A phenylalanine in a glycine-rich loop is the landmark of this site on a dinitrogenase iron-molybdenum cofactor biosynthesis domain-containing protein from Sphingomonadaceae. The binder is an antibody Fv, with each chain numbered sequentially rather than by an antibody scheme. All structures and outcomes here are computed predictions, and none is measured in a lab.

Target sequence: MSHSALSRPEPSARTALLVTHSHEGTVLCPFFSKCDGLLIIDPDNGSREFRAREDDTPDAMCDLILKTGVHRLVLGFIGGPAAQKLRAAGIDIRLGSGALAVDELVIGFDDLPAAWAHPDGACADQ

Starting antibody: VH: QVQLVQSGAEVRKPGASVKVSCKASGDTSDDFILSWVRQAPGQGLEWMGSIALLYDEAAYAQKFQGRVTITADESTSTAYMELSSLRSEDTAIYYCARLEIFSQVLISWGKGTLVTVSS VL: DIQMTQSPSTLSASIGDRVTITCRASEGIKSFLAWYQQKPGKAPKLLIYKASTLFSGAPSRFSGSGSGTDFTLTISSLQPDDFATYYCQQANSRELTFGGGTKLEIK

Predicted structure:
């Protein structure tokens, strides 16, 4: 890479979504604790990857998300402890709806509501 | 249609705790979320937190973190809000309301529970 | 927190008037804005969500507009039943915040 020493890293557009598989296809799962796993979409090159849920504990799901290296996550609702763990890792969590296709959620990510008003808060929780 | 029935008025002294209930009846869904919003006399509305009723997962407003505990009993479709270390400023009507997950708005409201904190 | 500022705090108007109430967000909230009506002694009632979508059962004389930071609620022809306090609410984040309210008084 001829200019890597002078370039700042660009934020990855890779986006993880909590999903379930149904007869209608892969759809957003709104709830953290009940998904089938993660769908990871890179809108820049169109790649898609599914990582199945291995364990039904919240910590295992957070670890799965963290292993993906994404900075963008879409779900419908998340409880405080899991949200704080993922927020501390620099993950931008947005609220979606199962009424929207997963590709629509990824393309429109910046237009989705945030999971919290203060991602960093008054007290840094990094 | 969903009806939200709240517990009756409460009177407490400063330093005590109060626990208010909200029972959902009617057509509830897997994505049923209840929010707690309070309104002090002559004041506006303050969101305190929300809970996904079926999954007993709660989220809290930063202002109330550490003082409020929101829980649910799935078997009775009932949510609870407990506020601790009460102060006179906590005198308010406490509402529960259904949060619509897609729009993040409060589409059905209980009648409210008056909590009075006085010496 | 996203601060919501409503104006005016109190508004007096006559039956039949066109009434507007404004709401300003401290940062961009796109179109994630709702309006509620609250009558004395009652819980709030949702009128409008997503800035301009009329909630089921709300009277058609209510309309909303705006995006970004500036929003309005309009009552096209004020009716006696519209005497109430109106609140805006941002829904751009989970930490919901409300405006201070506008009390609408009928002359």

That phenylalanine is target Phe77, and at the start it meets heavy-chain Ile33, Ala52 and Glu57. The heavy chain also covers target Phe31, Ser33 and Lys34, while the light chain lies along the target from Asp111 to His118. Each step makes one change to the baseline, the best design so far, and only an improvement is carried forward.

The first step changes light-chain glutamate 95 to tyrosine, and predicted affinity decreases. This CDR-L3 position trades contact with target Ala117 for Trp116, while neighbouring light-chain Arg94 loses its backbone hydrogen bond to target Ala114. The ring may gain its new contact at the expense of the loop's alignment.

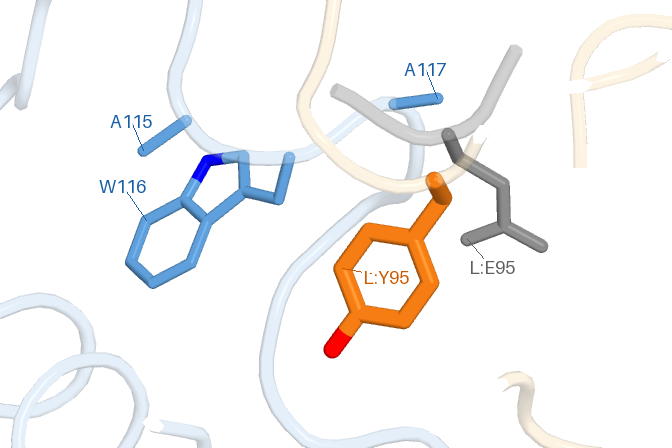
Light-chain glutamate 95 (gray) to tyrosine (orange), with target Ala115, Trp116 and Ala117 in blue. Here and below, any dashes link polar atoms that lie close in one sampled model; the discussion ignores those that don't recur across predictions.

Changing heavy-chain isoleucine 101 to alanine gives a poorer predicted binder. Both side chains touch target Gly76 from CDR-H3. Glycine leaves its backbone exposed, and the larger isoleucine probably covers that surface more fully.

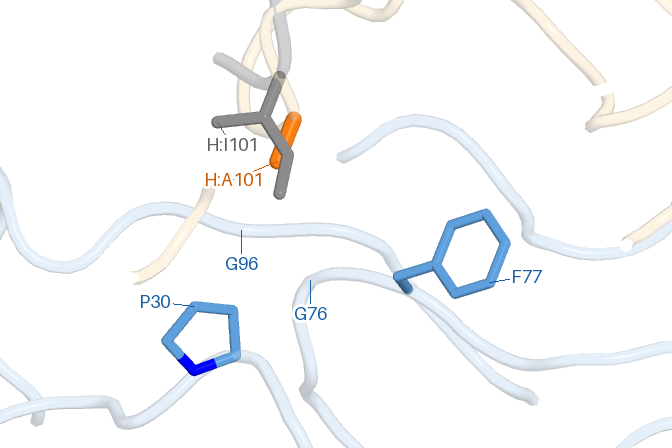
Heavy-chain isoleucine 101 to alanine, near target Pro30, Gly76 and Phe77.

With heavy-chain isoleucine 51 changed to asparagine, predicted affinity stays about the same. Either residue only grazes target Phe77, so the switch to a polar side chain seems to matter little at this CDR-H2 position.

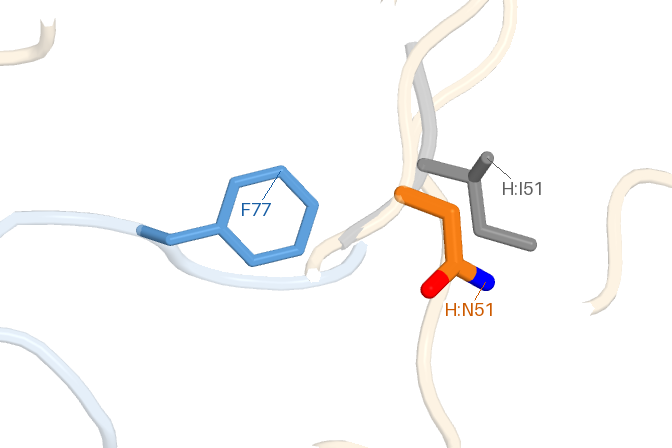
Heavy-chain isoleucine 51 to asparagine, with target Phe77.

Heavy-chain tyrosine 55 to phenylalanine makes no clear difference to predicted binding. The CDR-H2 ring still rests against target Phe31 and Lys34, suggesting that its hydroxyl is dispensable. A salt bridge appears between heavy-chain Asp30 and target Lys34, without a net benefit.

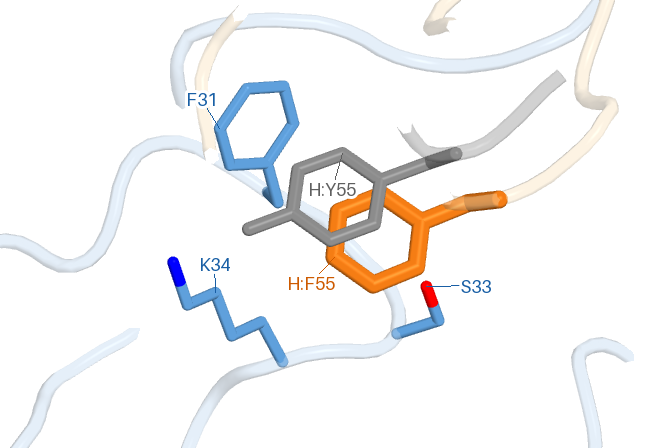
Heavy-chain tyrosine 55 to phenylalanine, beside target Phe31, Ser33 and Lys34.

In CDR-H1, heavy-chain aspartate 31 to asparagine leaves predicted affinity level. These similarly shaped residues both lean on target Phe31, a contact that apparently does not need the negative charge.

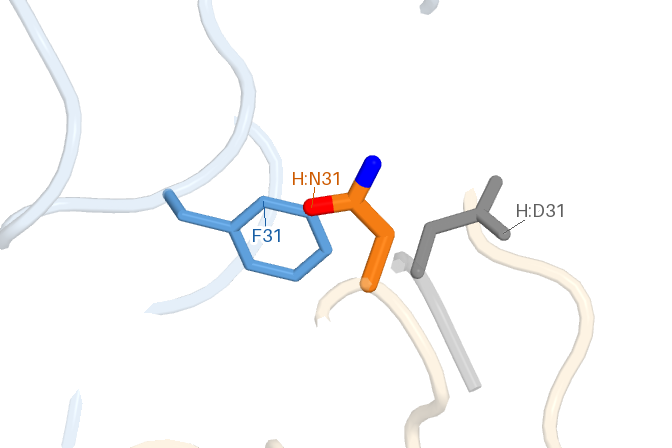
Heavy-chain aspartate 31 to asparagine, with target Phe31.

When heavy-chain isoleucine 33 changes to aspartate, predicted affinity decreases sharply. The isoleucine lies against target Phe77, whereas the variant cannot be placed on the target with confidence, so its contacts are unknown. A likely cause is the cost of stripping water from a carboxylate beside a nonpolar ring.

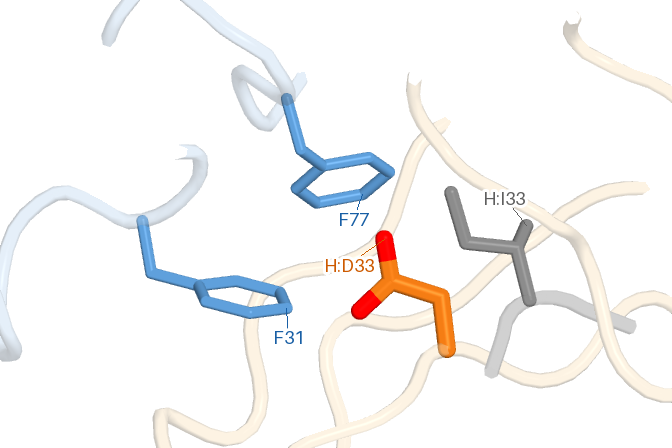
Heavy-chain isoleucine 33 to aspartate, with target Phe31 and Phe77.

The next step, heavy-chain glutamate 57 to isoleucine, yields a poorer predicted binder. Contact with target Phe77 survives, but a hydrocarbon side chain cannot keep the hydrogen bond to target Ser33. That loss seems to outweigh a new salt bridge from heavy-chain Asp30 to target Lys34.

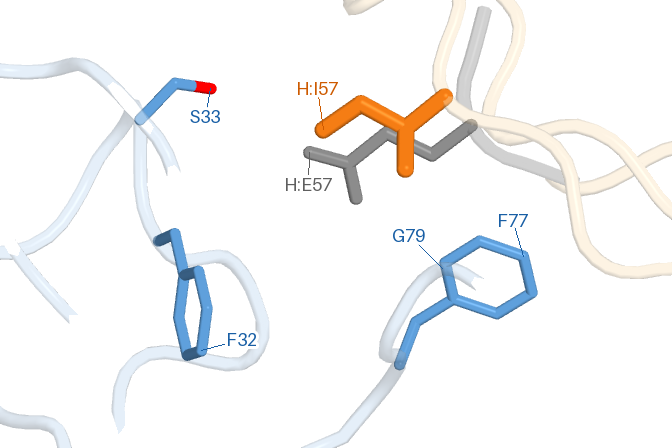
Heavy-chain glutamate 57 to isoleucine, near target Ser33 and Phe77.

Light-chain phenylalanine 32 to tyrosine increases predicted affinity, and this design replaces the start as the baseline. The CDR-L1 ring stays against target Asp111 and Pro113, and its added hydroxyl forms a hydrogen bond with the Asp111 backbone. The gain plausibly comes from adding a polar contact while preserving the existing fit.

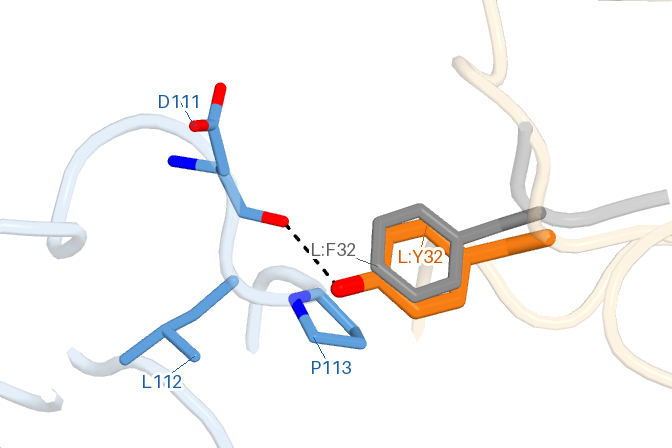
Light-chain phenylalanine 32 to tyrosine, beside target Asp111, Leu112 and Pro113.

Changing light-chain serine 93 to threonine makes a better predicted binder, and the change joins the baseline. Both residues contact target Trp116 and Ala117, so no new partner explains the gain. Threonine's extra methyl group may fit more snugly or steady CDR-L3.

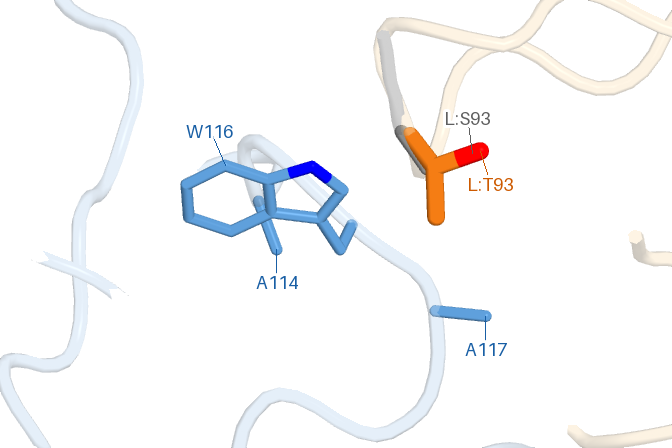
Light-chain serine 93 to threonine, with target Ala114, Trp116 and Ala117.

After light-chain alanine 91 changes to tryptophan, predicted affinity is much as before, so alanine stays. The large ring settles against target Pro113, which alanine hardly reaches. More contact alone does not guarantee a better prediction.

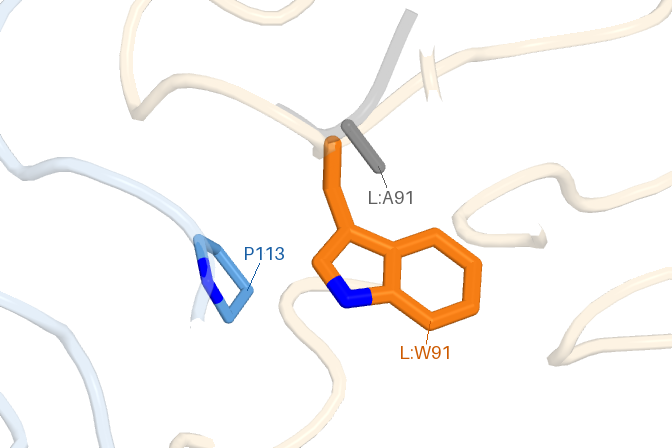
Light-chain alanine 91 to tryptophan, next to target Pro113.

Light-chain arginine 94 to glutamate decreases predicted affinity. The hydrogen bond to the backbone of target Ile78 remains, as do the backbone pairing with target Ala114 and the contact with Ala115. Glutamate even adds a backbone hydrogen bond to target Ala115 and touches Trp116. These contacts do not explain the decrease, though a negative charge may be poorly accommodated here.

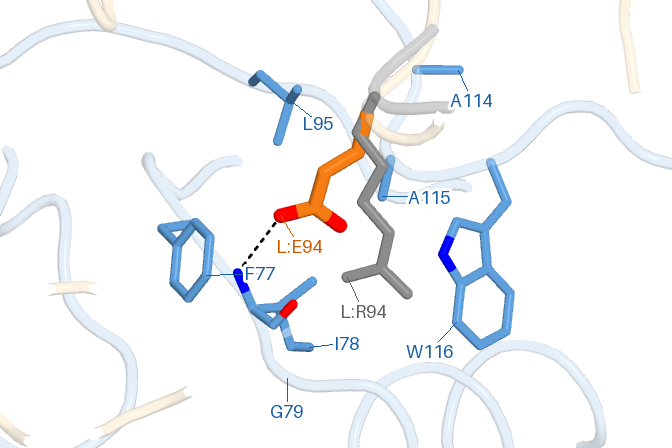
Light-chain arginine 94 to glutamate, among target Ile78, Ala114, Ala115 and Trp116.

Light-chain arginine 94 to glutamine produces a better predicted binder, which becomes the baseline. Glutamine keeps the hydrogen bonds to target Ile78 and Ala114 and now lies against Phe77 as well as Ala115. Nearby, light-chain Ile2 gains contact with target Ala117, and light-chain Glu95 with target Trp116. A neutral amide may suit this spot because it can form hydrogen bonds without placing a charge near the phenylalanine.

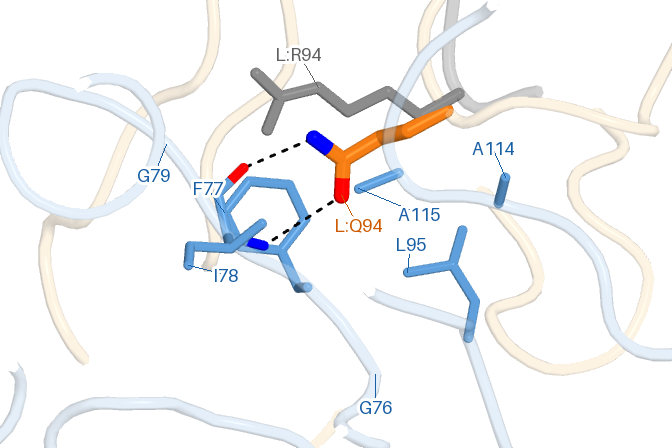
Light-chain arginine 94 to glutamine, among target Phe77, Ile78, Ala114 and Ala115.

Heavy-chain leucine 54 to alanine has little effect on predicted affinity and is not kept. Leucine has no consistent contact, while alanine touches target Phe31 and Lys34 and forms a backbone hydrogen bond to Ser33. Why these additions bring no gain is unclear.

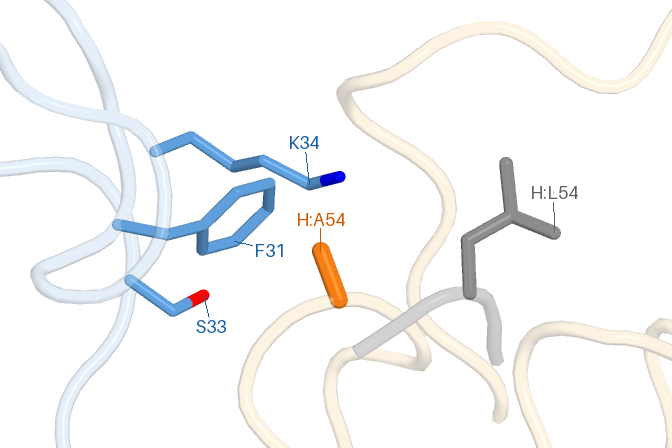
Heavy-chain leucine 54 to alanine, with target Phe31, Ser33 and Lys34.

With light-chain glutamine 94 changed to isoleucine, the design is a far poorer predicted binder. Isoleucine touches target Phe77, Ile78, Leu95, Ala115 and Trp116, but the hydrogen bond to Ile78 disappears and the backbone pairing shifts from Ala114 to Ala115. Target Phe77 also loses contact with heavy-chain Ala52 and gains it with heavy-chain Glu57. Taken together, the variants at light-chain position 94 suggest a preference for a side chain that is both uncharged and able to form hydrogen bonds.

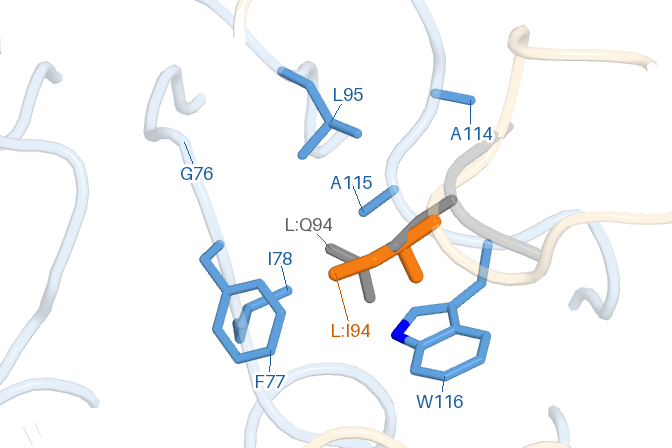
Light-chain glutamine 94 to isoleucine, among target Phe77, Ile78, Leu95 and Ala115.

Changing heavy-chain serine 50 to glycine leaves predicted affinity roughly unchanged, and serine remains. Its contact with target Phe77 mostly fades, and light-chain Ile2 and Glu95 lose touch with target Ala117 and Trp116, respectively. None of these contacts appears essential.

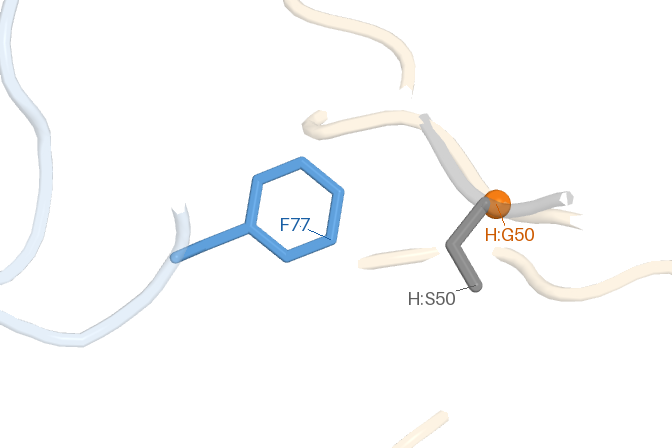
Heavy-chain serine 50 to glycine, beside target Phe77.

When heavy-chain serine 50 changes to threonine, predicted affinity decreases steeply. Threonine still touches target Phe77, but heavy-chain Ala59 no longer does, and light-chain Gln94 gains a backbone hydrogen bond to target Ala115. Since glycine is tolerated, crowding by the extra methyl group is a reasonable explanation.

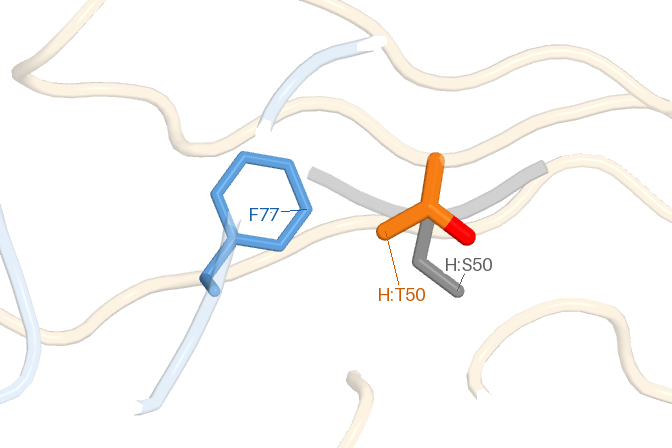
Heavy-chain serine 50 to threonine, beside target Phe77.

Heavy-chain phenylalanine 32 to tryptophan gives a comparable predicted binder and is not carried forward. Phenylalanine only brushes target Phe31 and tryptophan makes no lasting contact, so this side chain probably contributes little to the interface directly.

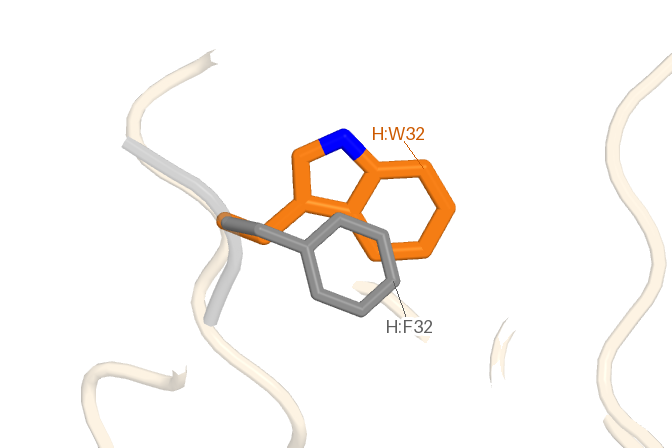
Heavy-chain phenylalanine 32 to tryptophan, with no target residue close enough to draw.

The best design overall carries three light-chain changes: phenylalanine 32 to tyrosine, serine 93 to threonine and arginine 94 to glutamine. It is a far better predicted binder than the start, and its interface is modelled with confidence.

Final antibody: VH: QVQLVQSGAEVRKPGASVKVSCKASGDTSDDFILSWVRQAPGQGLEWMGSIALLYDEAAYAQKFQGRVTITADESTSTAYMELSSLRSEDTAIYYCARLEIFSQVLISWGKGTLVTVSS VL: DIQMTQSPSTLSASIGDRVTITCRASEGIKSYLAWYQQKPGKAPKLLIYKASTLFSGAPSRFSGSGSGTDFTLTISSLQPDDFATYYCQQANTQELTFGGGTKLEIK

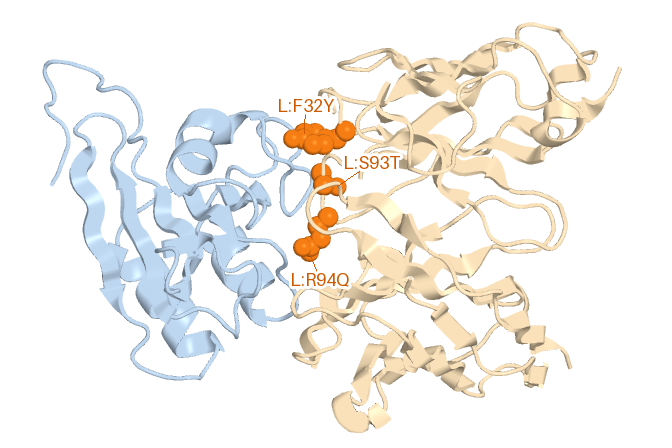
The whole final complex, with the target in pale blue, the antibody in pale orange and the side chains that differ from the start as orange spheres.

Around target Phe77 and Gly76, the predictions favor hydrophobic cover from heavy-chain Ile33 and Ile101, with a small, unbranched residue at heavy-chain position 50. On the neighbouring target loop, they favor a hydrogen-bonding partner for Ser33, supplied by heavy-chain Glu57, and accept either tyrosine or phenylalanine at heavy-chain position 55. They also prefer light-chain Tyr32 reaching the backbone of target Asp111, light-chain Thr93 against target Trp116 and Ala117, and a neutral, polar light-chain Gln94 linking the backbones of target Ile78 and Ala114.

In the heavy chain, the predictions argue against aspartate at position 33, threonine at 50, isoleucine at 57 and trimming 101 to alanine. In the light chain, they argue against a charged or purely hydrophobic residue at 94 and tyrosine at 95. Overall, they favor modest changes that preserve the fit around target Phe77 and keep the hydrogen bonds to the target's loop backbones.